# Fitting a nanobody to chorismate-pyruvate lyase

A histidine sits on a helix of this target, offering a ring that can lie against greasy side chains or form hydrogen bonds. The target is 4-hydroxybenzoate synthetase (chorismate-pyruvate lyase) from Micromonospora, and the binder is a 120-residue nanobody with three variable loops, CDR1, CDR2 and CDR3.

Target sequence: MRDATGVALGARPPGDDVETLFTRHFVAQASRPVGLLDVPVGGLHPGHRCLLATDGMVSTTLEAYHLEPIAAQPVSQGDARLDATDAHWLAVPSAATAFRRRVALRGAVSDTLYVVAESLLVPSRLPAGFGDAIDRFPSGLGAALLASGIESRRELLWFGAGTVPDWYPVAAGRHALQRTYRVVHGGEPVALITESFL

Starting nanobody: QVQLQESGGGLVQAGGSLRLSCAASGSTGLILMMGWYRQAPGKQRELVAHSSLGGTPTYADSVKGRFTISRDNAKNTVYLQMNSLKPEDTAVYYCNADVLEGGLGAAMYWGQGTQVTVSS

All structures and outcomes here are computed by a structural model, so they are plausible but untested. Residues are numbered sequentially along each chain, without an antibody numbering scheme. Each round mutates the binder and is judged against the best design so far.

## Round 1: L100I

What happens when a CDR3 leucine becomes its isomer, isoleucine?

Prediction: L100I is expected to give a weaker binder, and is dropped. Neither this variant nor the starting design can be placed reliably on the target, so there are no contacts to explain the difference.

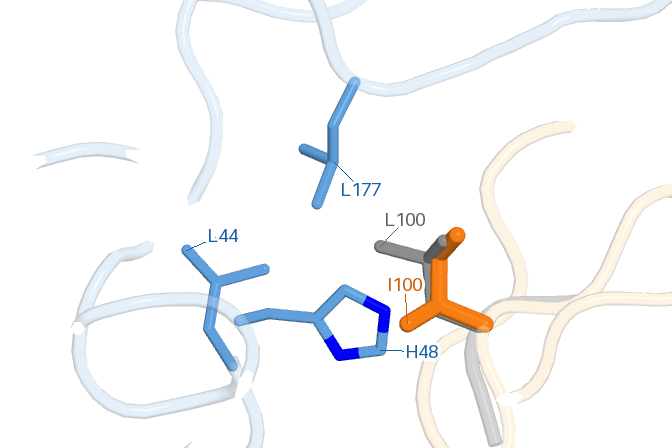
L100I near target L44, H48 and L177, with the old side chain gray, the new one orange and target residues blue. Throughout, dashed lines are the polar contacts of just the one model drawn; some don't hold up in repeat predictions, and the text doesn't count them.

## Round 2: L53I

How does the same swap fare in CDR2?

Prediction: L53I is predicted to strengthen binding greatly, and is carried forward. The nanobody now has a defined position, with its I53 resting against P40 in a target loop. Isoleucine branches closer to the backbone than leucine, which may suit the proline ring or steady CDR2.

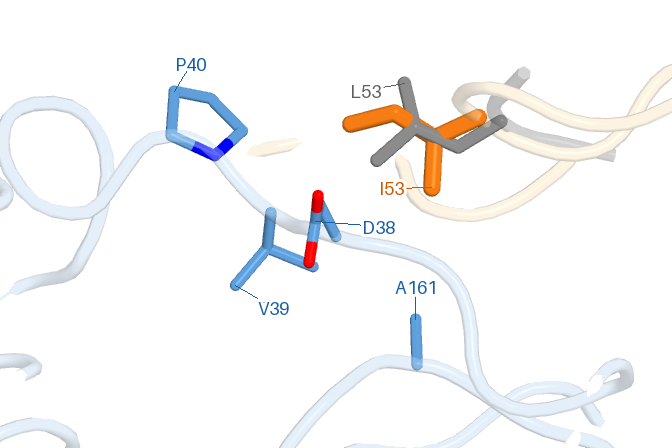
L53I beside target D38, V39, P40 and A161.

## Round 3: L32S, L104T and A106W

What follows from two small polar residues in CDR1 and CDR3, plus a tryptophan in CDR3?

Prediction: A much weaker binder is expected, and the trio is discarded. Binder L32 had lain against target H175 and A176, binder L104 against the helical target residues G47, L51 and Y65, and binder A106 had grazed target R174 and L198. The variant has no dependable placement. Lost nonpolar surface or added bulk could each be responsible.

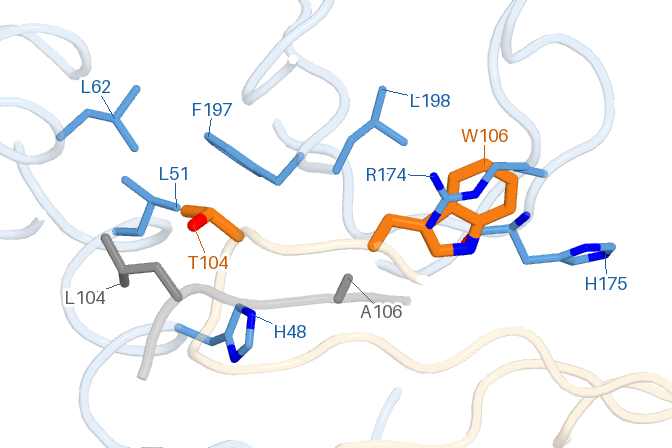
L104T and A106W laid onto the earlier design's pose, near target H48, L51, L62, R174, H175 and L198.

## Round 4: G54A, L100I and A106Y

What does a methyl group in CDR2 do alongside isoleucine and tyrosine in CDR3?

Prediction: The set is predicted to weaken binding sharply, and is dropped. Binder G54 had brushed target L37, and binder L100 had nestled against target H48 and L177. The docking now becomes uncertain. A large ring at binder position 106 again accompanies a loss, but its share cannot be separated from the others.

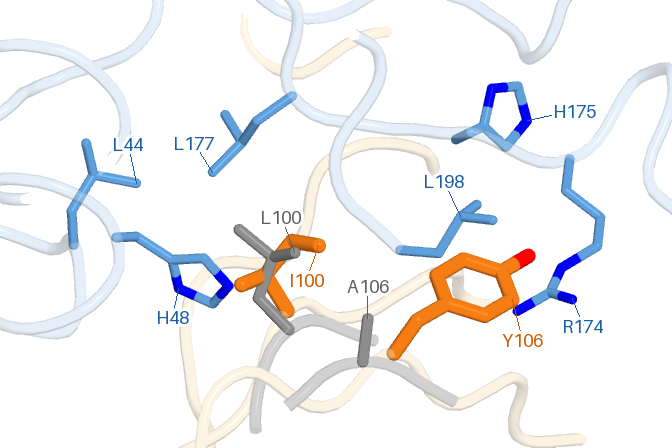
L100I and A106Y near target L44, H48, R174, H175, L177 and L198.

## Round 5: L32F

How does an aromatic ring compare with leucine in CDR1?

Prediction: L32F is expected to be a far weaker binder, so leucine stays. Binder L32 had met H175 and A176 on a target strand, whereas the phenylalanine variant finds no clear position. Both side chains are hydrophobic, so size or shape is the likely problem.

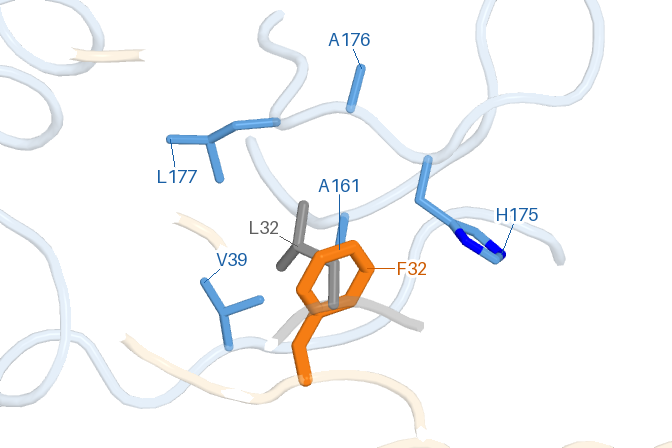
L32F near target V39, A161, H175, A176 and L177.

## Round 6: S52G, L100M and G105A

What comes of removing a CDR2 hydroxyl while putting methionine and alanine into CDR3?

Prediction: Binding is predicted to weaken greatly, and none of the three is kept. Binder S52 had hydrogen-bonded to target H175, while the binder's L100 side chain and G105 backbone both engaged target H48. No reliable arrangement remains. Glycine cannot replace serine's side-chain bond, and the other two mutations may disturb the fit around H48.

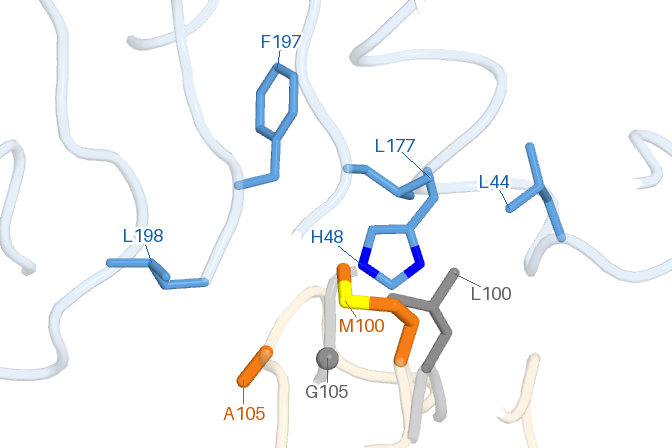
L100M and G105A near target L44, H48, L177, F197 and L198.

## Round 7: L30M and M108Q

What if CDR1 gains a methionine and CDR3 trades one for glutamine?

Prediction: This pair is expected to make a weaker binder, and is set aside. Binder M30 keeps leucine's contacts with target V39 and P40 and extends to G43 and L44. Binder Q108 lies against target R174 as methionine did, and the binder's A106 backbone gains a hydrogen bond to that arginine.

However, binder D98 loses its salt bridge to target R174, and binder G105 its backbone bond to target H48. These losses may outweigh the gains, though neither mutation can be singled out.

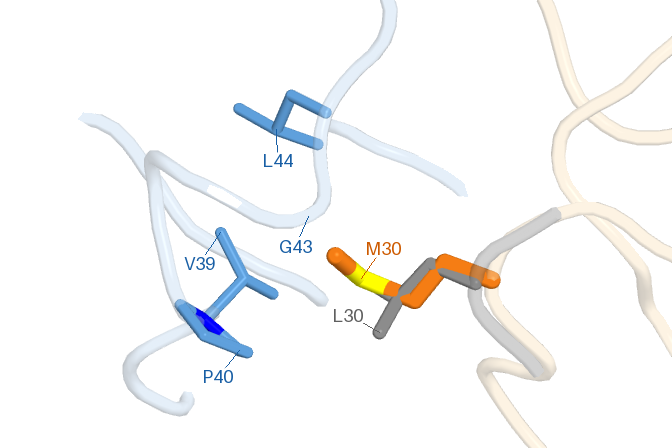
L30M beside target V39, P40, G43 and L44.

## Round 8: L30E

What does a negative charge do at this CDR1 position?

Prediction: L30E is predicted to weaken binding severely, and is dropped. Leucine had covered target V39 and P40, and with glutamate the model cannot settle on a complex. A carboxylate would probably shed water here without finding a polar partner in return.

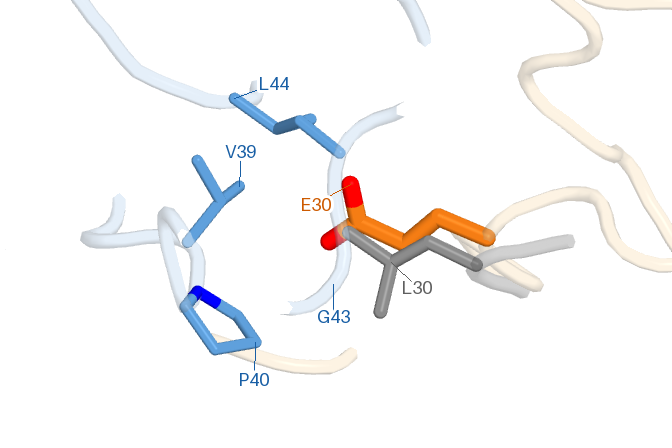
L30E laid onto the earlier design's pose, near target V39, P40, G43 and L44.

## Round 9: L30M, S52Q and A106S

How does methionine in CDR1 combine with glutamine in CDR2 and serine in CDR3?

Prediction: A stronger binder is expected, and all three mutations are carried forward. Binder M30 again spans target V39, P40, G43 and L44. Binder Q52 preserves serine's hydrogen bond to target H175 and is long enough to lean on both H175 and L37. Binder S106 turns a glancing contact into a hydrogen bond with target R174. Any of these could contribute to the gain.

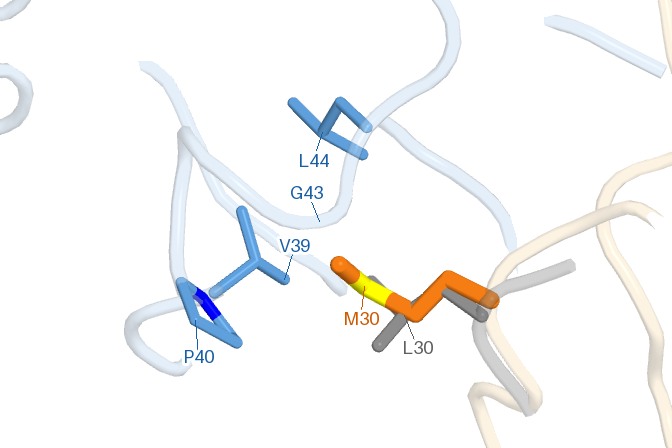
L30M with target V39, P40, G43 and L44.

## Round 10: G55L and L104K

What results from a leucine in CDR2 and a lysine in CDR3?

Prediction: Together they are predicted to weaken binding greatly, and both are discarded. Binder G55 had skimmed target L37. Binder L104 had sat against target G47, L51 and Y65, with its backbone bonded to H48. The variant cannot be positioned with confidence. Lysine brings charge to a largely nonpolar patch, while replacing glycine may crowd or strain CDR2.

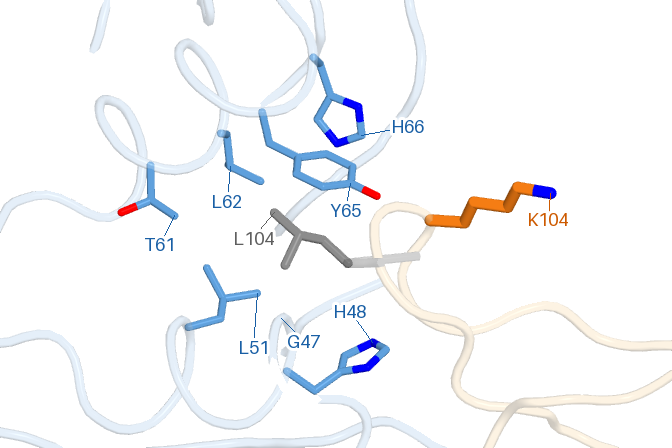
L104K laid onto the earlier design's pose, near target G47, H48, L51, L62 and Y65.

## Round 11: I53W

How does the largest side chain do in place of the CDR2 isoleucine?

Prediction: I53W is expected to be a weaker binder, so isoleucine remains. Tryptophan reaches target V39 as well as P40, but binder G105, over in CDR3, loses its backbone bond to target H48. The ring may shift the whole nanobody. Since leucine also fares worse here, shape seems to matter more than size.

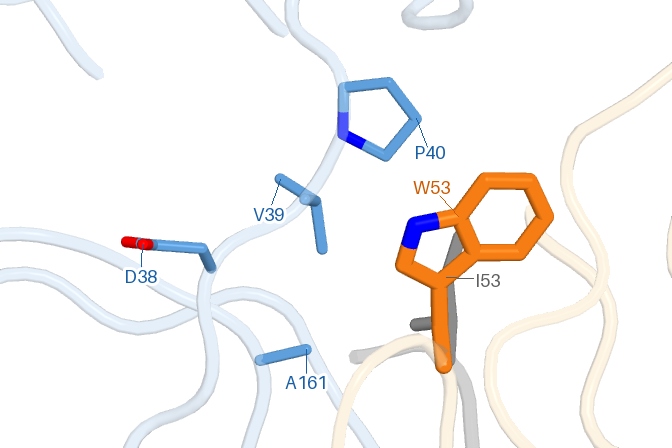
I53W beside target D38, V39, P40 and A161.

## Round 12: G103L

What happens when a CDR3 glycine acquires a leucine side chain?

Prediction: The mutation is predicted to weaken binding substantially, and is dropped. The binder's G103 backbone had hydrogen-bonded to target H45 and H48. Leucine stays bonded to H48 and touches target Y65, but gives up H45.

Elsewhere, binder D98 trades its salt bridge with target R174 for a hydrogen bond to H175, binder S106 adds bonds involving backbone atoms with both, and binder M108 leaves R174. These mixed changes do not fully explain the loss, but the loop may need glycine's flexibility.

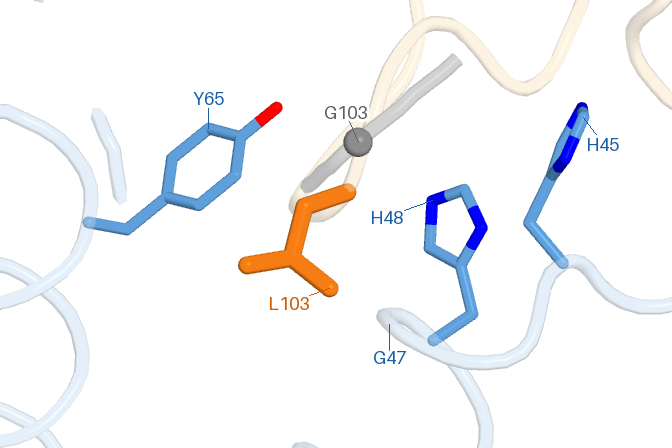
G103L near target H45, G47, H48 and Y65.

## Round 13: M33S and G103Y

What about tyrosine at that position, with a serine in CDR1?

Prediction: A far weaker binder is expected, and the pair is dropped. Binder M33 had rested on target H175, and binder G103 had bonded to target H45 and H48. Now no clear complex emerges. This fits a preference for glycine at 103, although shortening M33 could also be costly.

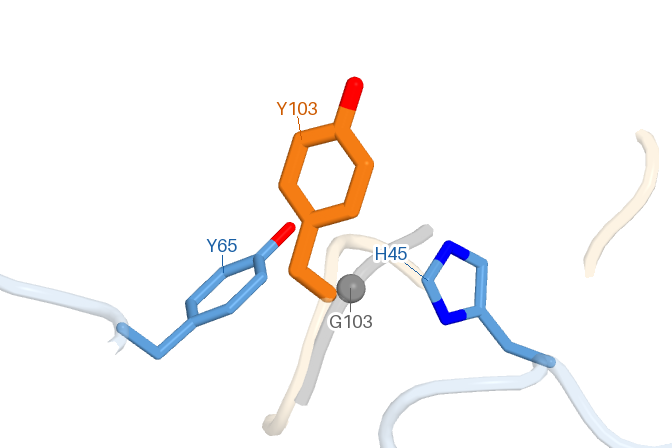
G103Y near target H45 and Y65.

## Round 14: T28I and M108Q

How do isoleucine in CDR1 and glutamine in CDR3 work together?

Prediction: They are predicted to strengthen binding, and both are carried forward. Binder position 28 has no lasting target contact before or after, and binder Q108 only brushes target R174, where methionine had lain against it.

Binder D98 swaps its R174 salt bridge for a hydrogen bond to target H175, the binder's S106 backbone bonds to target R174, and binder L104 meets target H48. Binder M30 slips off target V39, and binder Q52 no longer leans on target H175. The benefit looks indirect, and the salt bridge appears dispensable.

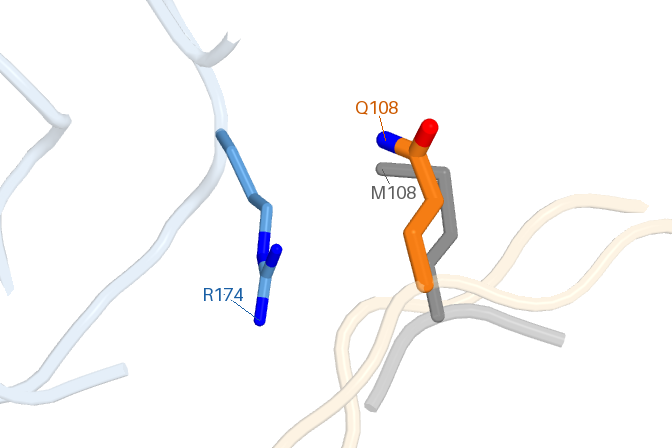
M108Q beside target R174.

## Round 15: G102P

What does swapping the most flexible residue for the most rigid do in CDR3?

Prediction: G102P is expected to give a stronger binder, and is kept. Like glycine, proline only grazes target H45. Yet the backbones of binder E101 and G105 gain hydrogen bonds to target H48, and binder Q52 settles back against target H175, while binder L104 loses touch with H48. Proline probably holds the loop in a shape that presents its backbone to that histidine.

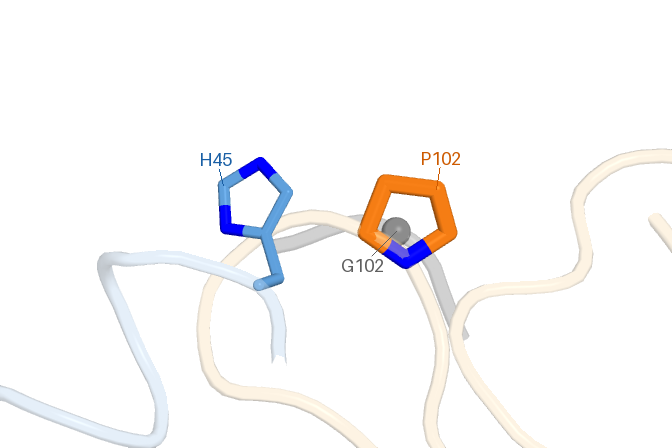
G102P beside target H45.

## Round 16: M30E, L104F and S106A

What follows from glutamate in CDR1 with phenylalanine and alanine in CDR3?

Prediction: Binding is predicted to weaken greatly, so the set is discarded. Binder M30 had covered target V39, P40, G43 and L44, whereas glutamate just skims G43. Binder F104 adds target T61 and L62 to leucine's contacts. Binder A106 loses serine's bonds to target R174 and rests on L198. Given round 8, glutamate is the leading suspect, though it is not isolated here.

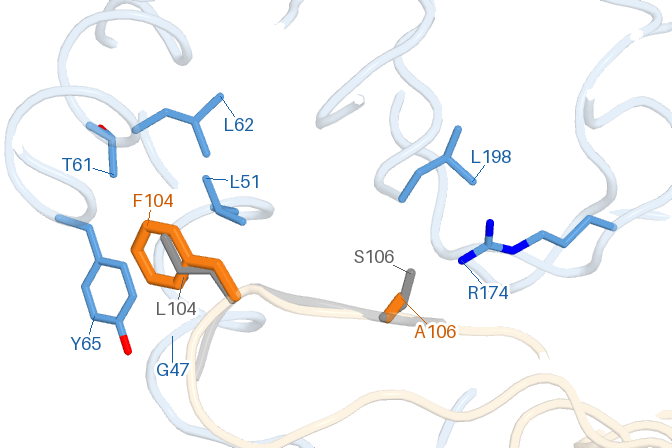
L104F and S106A near target G47, L51, T61, L62, Y65, R174 and L198.

## Round 17: L100F

How does phenylalanine fare at position 100 in CDR3?

Prediction: L100F is expected to be a much weaker binder, and leucine is retained. Binder L100 had bridged target H48 and L177, joining a helix to a strand, and the variant has no trustworthy placement. With isoleucine and methionine also appearing only in losing designs, this spot seems to favor leucine's particular shape.

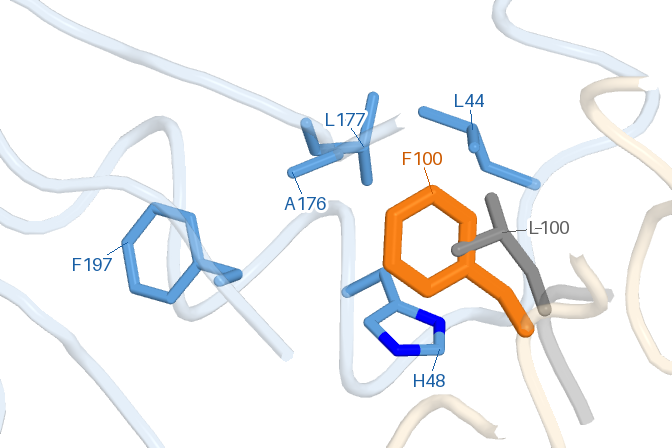
L100F near target L44, H48, A176, L177 and F197.

## Round 18: S106A

What does removing this CDR3 hydroxyl do on its own?

Prediction: S106A is predicted to leave binding essentially unchanged, and serine stays. Alanine loses the side-chain hydrogen bond to target R174, keeps the backbone one and adds contact with target L198. The hydroxyl therefore seems optional, which points to M30E or L104F for the loss in round 16.

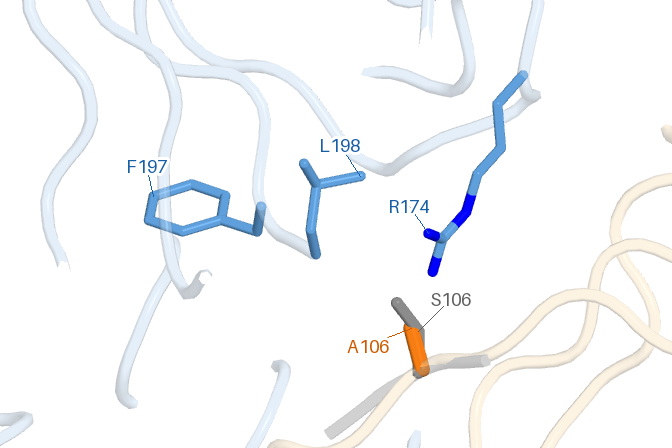
S106A near target R174, F197 and L198.

## The final design

The best design overall comes from round 15 and carries T28I, L30M, S52Q, L53I, G102P, A106S and M108Q. It is expected to be a far stronger binder than the start, and its interface is modelled with confidence.

Final nanobody: QVQLQESGGGLVQAGGSLRLSCAASGSIGMILMMGWYRQAPGKQRELVAHSQIGGTPTYADSVKGRFTISRDNAKNTVYLQMNSLKPEDTAVYYCNADVLEPGLGSAQYWGQGTQVTVSS

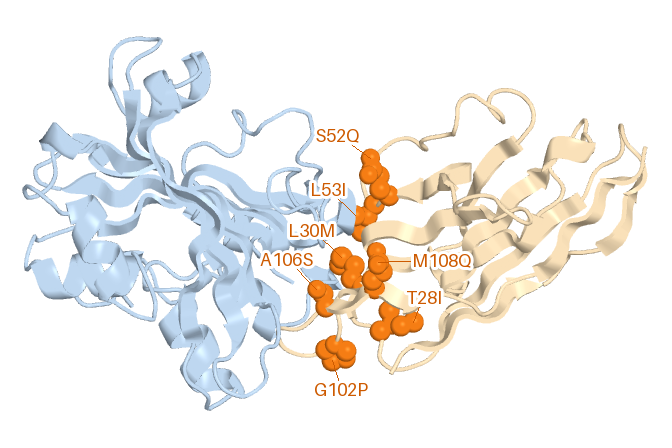
The whole final complex, with the target pale blue, the binder pale orange and side chains that differ from the start as orange spheres.

## What this target wants from a binder

Around target H45 and H48, the predictions favor hydrogen bonds from the CDR3 backbone, supplied by binder E101, G103 and G105. Proline helps at binder position 102, while 103 does best as glycine.

The nonpolar patches favor aliphatic side chains of the right shape: binder I53 on target P40, binder M30 across target V39 to L44, binder L32 at target H175 and A176, and binder L100 between target H48 and L177. Binder L104 covers target G47, L51 and Y65, although its replacements are only tested in combination.

At target R174 and H175, the favored design offers polar partners in binder Q52, D98 and S106, with binder M33 against H175. Serine and alanine serve about equally at binder position 106.

The predictions argue against glutamate at binder position 30, aromatic rings at 32, 53 and 100, and bulk at 103. Less certainly, they disfavor polar or charged residues at 104 and large rings at 106. Touching more of the target is not enough to improve predicted binding.